The target was a peptidoglycan binding-like domain-containing protein from Streptomyces sp. NTH33, possibly a single domain of it: MPADPDGPGTLREGGTGPDVAELQQRLLRVPDVYRDGSTGGHYDSTLKAAVARFQLWYGISGDETGVYGDDTRRALESRTTLDDG

The starting binder was a nanobody of 119 residues: QVQLQESGGGLVQAGGSLRLSCAASGIITSEDVVAWYRQTPGKQRERIAIIYIGGRISYVDSVKGRFTISRDDAKNTMYLQMNSLIPEDTAVYYCNLIRITETSLDDFWGRGTQVTVSS

Computed backbone of the complex, before any changes:
Amino acid sequence: MPADPDGPGTLREGGTGPDVAELQQRLLRVPDVYRDGSTGGHYDSTLKAAVARFQLWYGISGDETGVYGDDTRRALESRTTLDDG
Amino acid sequence: QVQLQESGGGLVQAGGSLRLSCAASGIITSEDVVAWYRQTPGKQRERIAIIYIGGRISYVDSVKGRFTISRDDAKNTMYLQMNSLIPEDTAVYYCNLIRITETSLDDFWGRGTQVTVSS
């Protein structure tokens, strides 16, 4: 499935910023996919593996494996709530 | 680093069965995800069966009830049992292994095996 290069909110390896940090914070709340992972806002190979693990554990098929697209975001946000808001 | 080799493809009459095997060159662990894809000329490759982390199995609707994916980690082999074959199942079938570690995602593919279902 080709990635949408202009899709808002798509995050992938090499990305940085507060949206990546939010992804990291949410993944820490999911059991056993991002244990003790960084929240520094860098989408490194460790974060890529964690996103893939989340996708493959919960059967998310609409995004490229290891890429945080719309389907993965919807699934993760439905399972997590950030307390700093 | 992991090489995958499919076998068991060939020509079969409609209504028949085939069992595809996919041998891995190294040890398969419970953290590896295994899947089968197929591709017909001019179409995108389609994932038809997968064993997710934790053992949950999923199939696309077109093969559900007819195909069964399995794995034998002691033999480093995964399988696709294909029953009640129809001509629309004609395709090149690929096995796929996804290895996820704490720090990496590695994706391995076989070379494919042709399955041809005659009417």

The site lay on the target's helical stretch from S45 to Y58, with neighbouring loop residues including D32 to R35, G59 to S61 and T65. Residues are numbered sequentially along each chain, without an antibody numbering scheme. All structures and binding outcomes here were computed, and none was measured. The starting nanobody could not be placed on the target with confidence, and it served as the first running best.

## Step 1: positions 52, 53 and 100

The binder changed from Y to F at position 52 and I to L at position 53, both in CDR2, and from I to V at position 100 in CDR3. Predicted affinity went up, and this became the running best.

A defined interface appeared. F52 lay against the target's L56 and G59. L53 packed on the target's L56 and W57 and formed a backbone-to-backbone hydrogen bond with that L56. V100 rested on the target's A49 and R53, with a backbone hydrogen bond to the arginine. Hydrophobic side chains suited this largely nonpolar surface, but no single mutation could be credited.

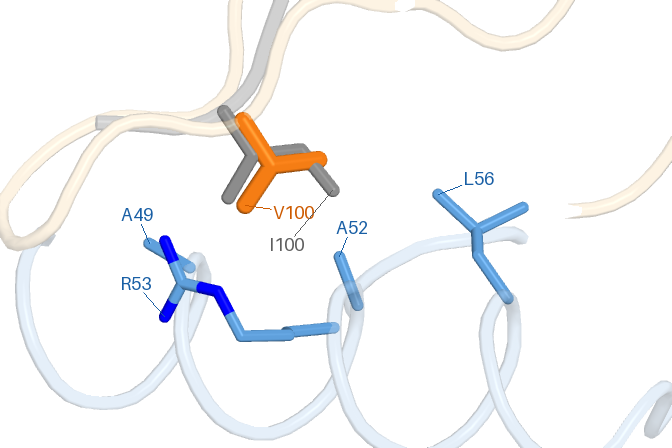
I to V at position 100 near the target's A49, A52, R53 and L56, with the old side chain gray, the new one orange and target residues blue. Here and below, any dashes link polar atoms that lie close in one sampled model; the text goes by what most predictions agree on, which may be fewer bonds.

## Step 2: position 53

The mutation was L to I at position 53. Under this variant, binding was predicted to be less favoured, so leucine stayed.

I53 still touched the target's W57 but lost both the packing and the hydrogen bond with its L56. V100 also lost its hydrogen bond. Isoleucine branches closer to the backbone than leucine, which may have made it a poorer fit here.

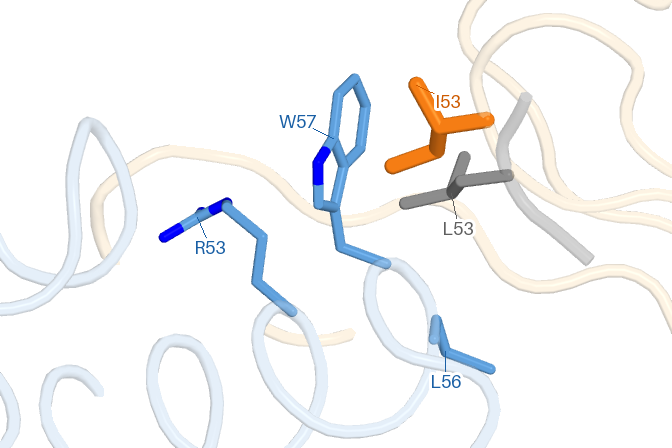
L to I at position 53, beside the target's R53, L56 and W57.

## Step 3: positions 98, 102 and 104

CDR3 took three mutations: I to M at position 98, E to W at position 102 and S to E at position 104. They left the modelled hold on the target tighter, and all were carried forward.

E102 had only grazed the target, whereas W102 packed against its D32, V33, R35 and R53. A broad indole ring can cover nonpolar atoms and lie against arginines, which plausibly helped. M98 reached the target's T65, where I98 had met its L56, and E104 remained peripheral. This step alone could not divide the credit.

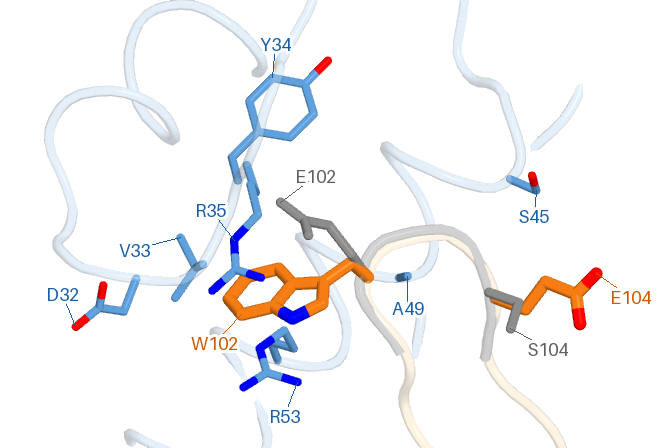
E to W at position 102 and S to E at position 104, with the target's D32 to R35, S45, A49 and R53.

## Step 4: position 54

In CDR2, G became E at position 54. The prediction put this binder below the running best, and it was dropped.

Glycine had brushed the target's W57, and glutamate packed against it, so the contacts did not explain the loss. The loop may have needed glycine's backbone freedom.

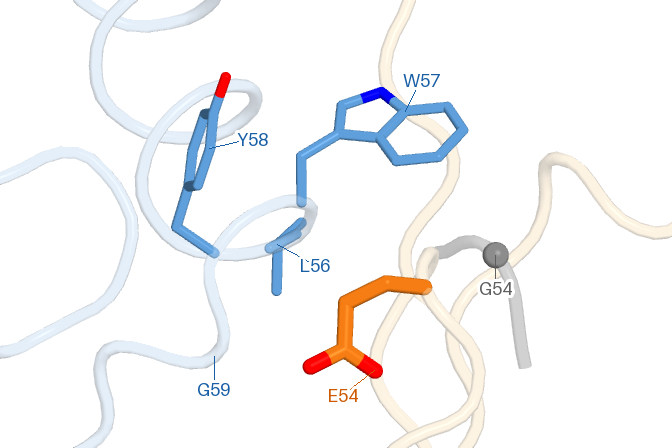
G to E at position 54, next to the target's L56 to G59.

## Step 5: position 52

The mutation was F to I at position 52. On this prediction binding was weaker, and phenylalanine remained.

F52 had spanned the target's L56 and G59, while I52 met only G59. Hydrophobicity alone was apparently insufficient without the ring's reach and flat face.

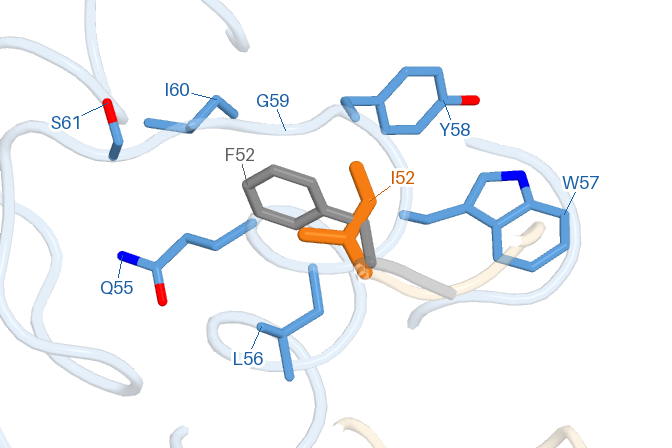
F to I at position 52, facing the target's Q55 to S61.

## Step 6: position 33

In CDR1, V became A at position 33. The computed association was stronger than in the running best, which this variant replaced.

Both side chains packed on the target's L56, and the differences lay elsewhere. F52 gained the target's I60, and the binder's R56 formed a hydrogen bond to the backbone of the target's Y58, although V100 lost its own hydrogen bond. The smaller alanine may have let CDR2 settle closer.

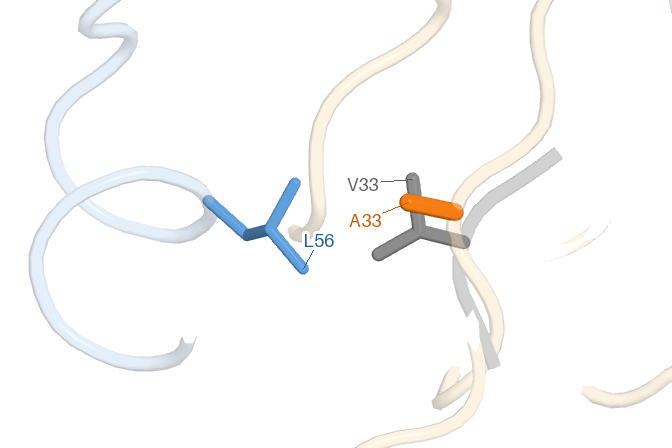
V to A at position 33, against the target's L56.

## Step 7: position 102

The binder reverted from W to E at position 102. Predicted affinity went down, so tryptophan was retained.

Packing on the target's D32, V33, R35 and R53 gave way to glancing contacts. This isolated the value of W102: even beside two arginines, a negative charge seemed a poor substitute for a large ring.

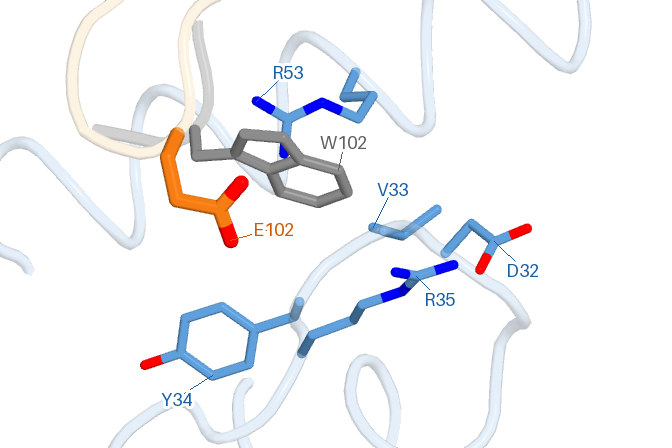
W to E at position 102, near the target's D32 to R35 and R53.

## Step 8: positions 52, 54 and 104

The mutations were F to E at position 52, G to M at position 54 and E to S at position 104. Under this variant the predicted interaction was strongly disfavoured, and none was kept.

F52 had by then covered the target's L56, G59, I60 and S61, but E52 retained only L56. The hydrogen bond from the binder's R56 also disappeared. M54 packed on the target's W57, and position 104 stayed marginal. Trading the ring for a charge was a likely cost, though losing G54 may have added to it.

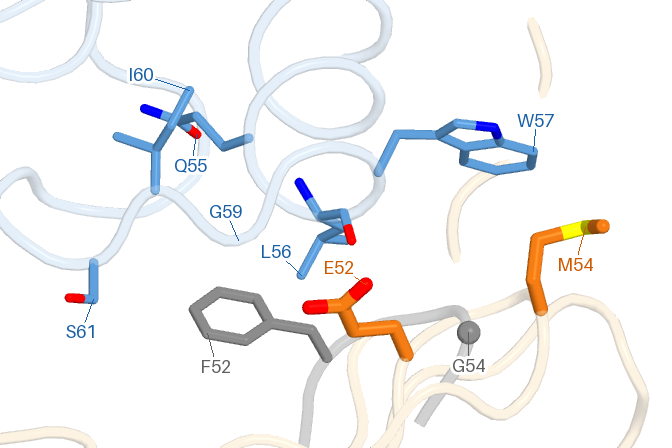
F to E at position 52 and G to M at position 54, with the target's Q55 to W57 and G59 to S61.

## Step 9: position 105

In CDR3, L became F at position 105. This left the modelled hold about as it was, and the running best stood.

Both residues packed on the target's A52 and T65, while M98 lost its contact with that threonine. The larger ring found no new partner, suggesting that leucine already covered this patch.

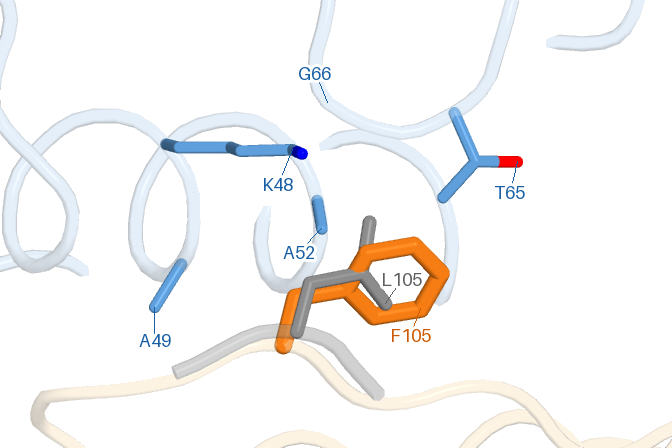
L to F at position 105, by the target's K48, A49, A52, T65 and G66.

## Step 10: positions 52, 53 and 105

This step combined F to G at position 52, L to I at position 53 and L to I at position 105. The binder was predicted to be far inferior to the running best and was discarded.

G52 scarcely reached the target's L56, and the binder's R56 lost its hydrogen bond. I105 shifted from the target's T65 toward K48 and A49. This time I53 kept the backbone bond to the target's L56, so isoleucine did not always break it, and V100 regained its bond to the target's R53. Removing the ring at 52 probably outweighed these contacts.

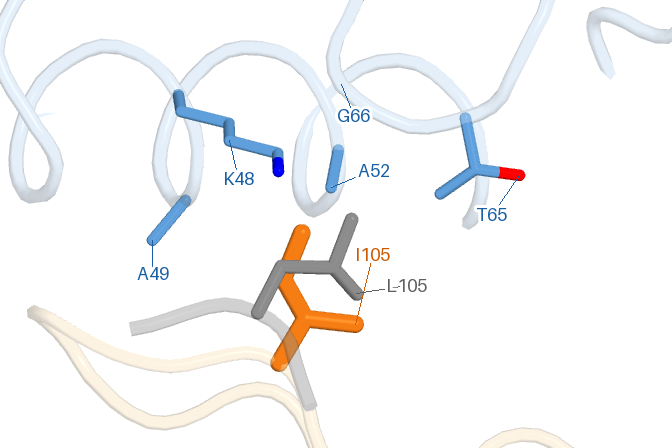
L to I at position 105, by the target's K48, A49, A52, T65 and G66.

## Step 11: position 56

In CDR2, R became N at position 56. On this prediction binding was little different, and arginine stayed.

N56 gave up the hydrogen bond to the backbone of the target's Y58 and made no lasting contact. That bond therefore seemed dispensable, and an unlikely main cause of the changes in steps 6, 8 and 10.

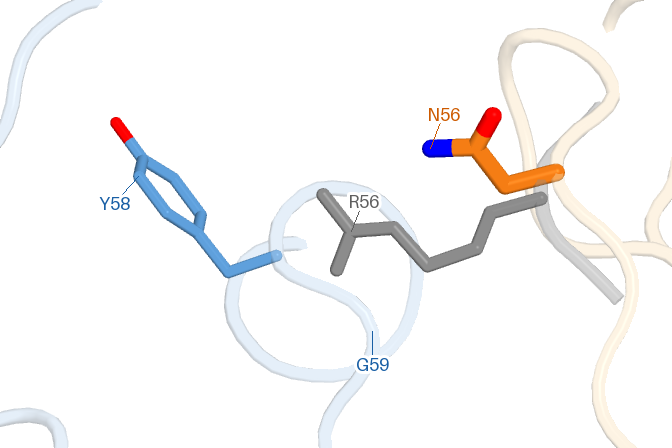
R to N at position 56, near the target's Y58 and G59.

## Step 12: position 54

The mutation was G to Y at position 54. The computed association was weaker than in the running best, so glycine remained.

Y54 packed on the target's W57 and Y58, where glycine had made only slight contact. As with glutamate, extra contact did not pay, again hinting that loop shape mattered more.

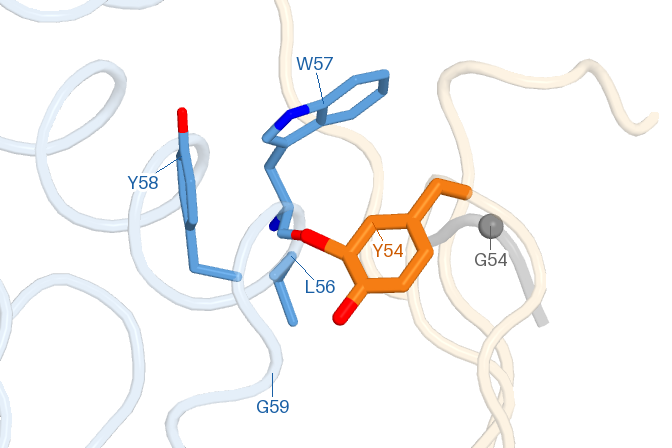
G to Y at position 54, next to the target's L56 to G59.

## Step 13: positions 52, 53 and 102

The binder changed from F to L at position 52, L to M at position 53 and W to Y at position 102. Predicted affinity fell, and the set was dropped.

L52 lost the target's I60 and S61. M53 preserved leucine's contacts and added the target's R53. Y102 hydrogen-bonded to the backbone of the target's R35 and packed on R35 and T46, but gave up packing on D32, V33 and R53. Reduced coverage at 52 and 102 may both have contributed.

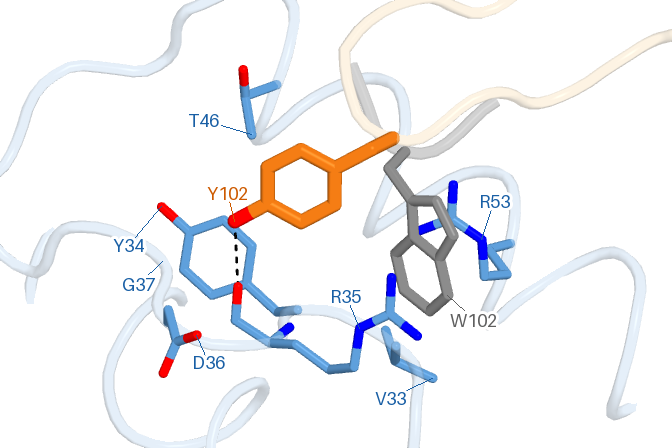
W to Y at position 102, among the target's V33 to G37, T46 and R53.

## Step 14: position 107

In CDR3, D became E at position 107. Under this variant binding was predicted to be more favoured, making it the running best.

D107 had no persistent contact, while E107, one methylene longer with the same charge, just reached the target's T65. So light a touch did not clearly explain the gain.

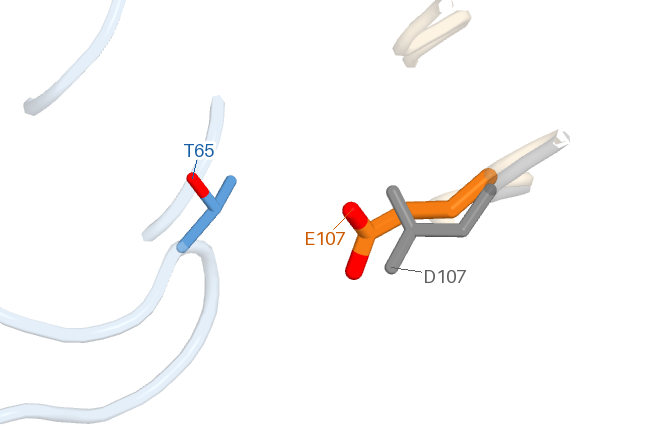
D to E at position 107, near the target's T65.

## Step 15: positions 98, 100 and 102

The mutations were M to I at position 98, V to I at position 100 and W to S at position 102. They left the modelled hold much looser and were not kept.

S102 only skimmed the surface where tryptophan had packed. I98 kept the target's L56 but lost T65, and the binder's framework residue R47 lost a hydrogen bond to that same threonine. I100 added the target's A52 and L56 without rescuing the design. Given step 7, losing tryptophan probably accounted for part of the drop.

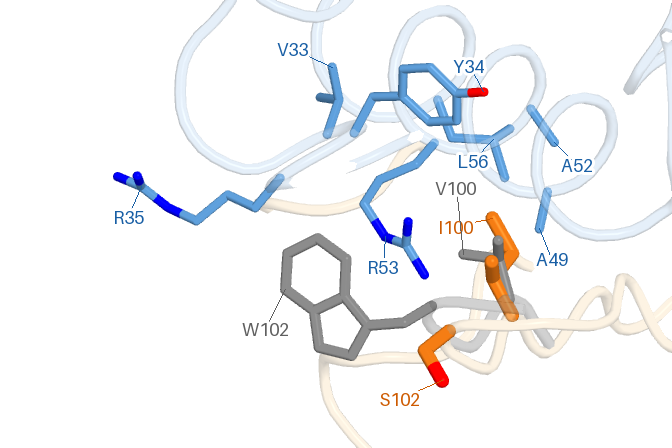
W to S at position 102 and V to I at position 100, with the target's V33 to R35, A49, A52, R53 and L56.

## Step 16: positions 52, 100 and 102

This step made F to M at position 52, V to S at position 100 and W to F at position 102. The prediction placed the binder far below the running best, which stayed.

F102 kept all of tryptophan's packing partners. However, M52 met only the target's G59, and S100 exchanged packing on the target's A49 and R53 for a backbone hydrogen bond. The binder's R47 lost its bonds to the target's S61 and T65, and T101 lost its bond to the target's R53. The contacts implicated 52 and 100 more than 102, without isolating either.

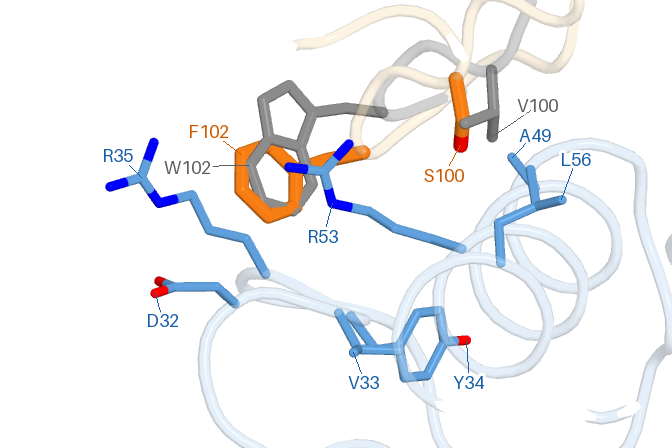
W to F at position 102 and V to S at position 100, with the target's D32 to R35, A49, R53 and L56.

## Step 17: positions 54, 105 and 107

The mutations were G to I at position 54, L to W at position 105 and E to Y at position 107. On this prediction binding was much weaker, and all three were rejected.

No reliable pose remained, so there were no new contacts to interpret. Three bulkier side chains may have crowded the interface or distorted the loops.

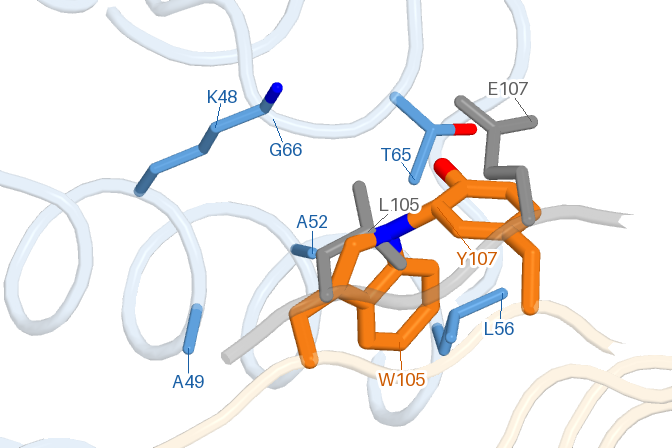
L to W at position 105 and E to Y at position 107, with the target's K48, A49, A52, L56, T65 and G66.

## What the target wants

The best design overall came from step 14, with a confidently modelled interface and far better predicted binding than the start. It carried A33, F52, L53, M98, V100, W102, E104 and E107 as its mutations: QVQLQESGGGLVQAGGSLRLSCAASGIITSEDAVAWYRQTPGKQRERIAIIFLGGRISYVDSVKGRFTISRDDAKNTMYLQMNSLIPEDTAVYYCNLMRVTWTELDEFWGRGTQVTVSS

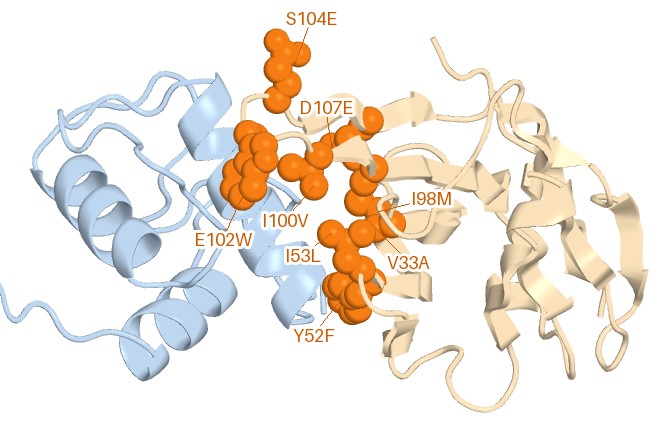
The final complex, with the target pale blue, the binder pale orange and side chains that differ from the start as orange spheres.

The predictions favoured a hydrophobic cluster around the target's L56, formed by the binder's A33, F52, L53 and M98. Single mutations supported a small residue at 33, an aromatic ring at 52 and leucine over isoleucine at 53. The other apparent anchor was W102, spread across the target's D32, V33, R35 and R53.

Nonpolar V100 and L105 covered the target's A49 and A52, with phenylalanine tolerated at 105. Glutamate was preferred to aspartate at 107. Hydrogen bonds joined the binder's R47 to the target's S61 and T65, T101 to the target's R53, and T103 to the target's S45, though none of these three binder residues was mutated. The binder's R56 appeared replaceable.

The predictions argued against giving up the ring at 52, putting small or acidic residues at 102, and replacing G54, where every variant fared worse even when it added contact.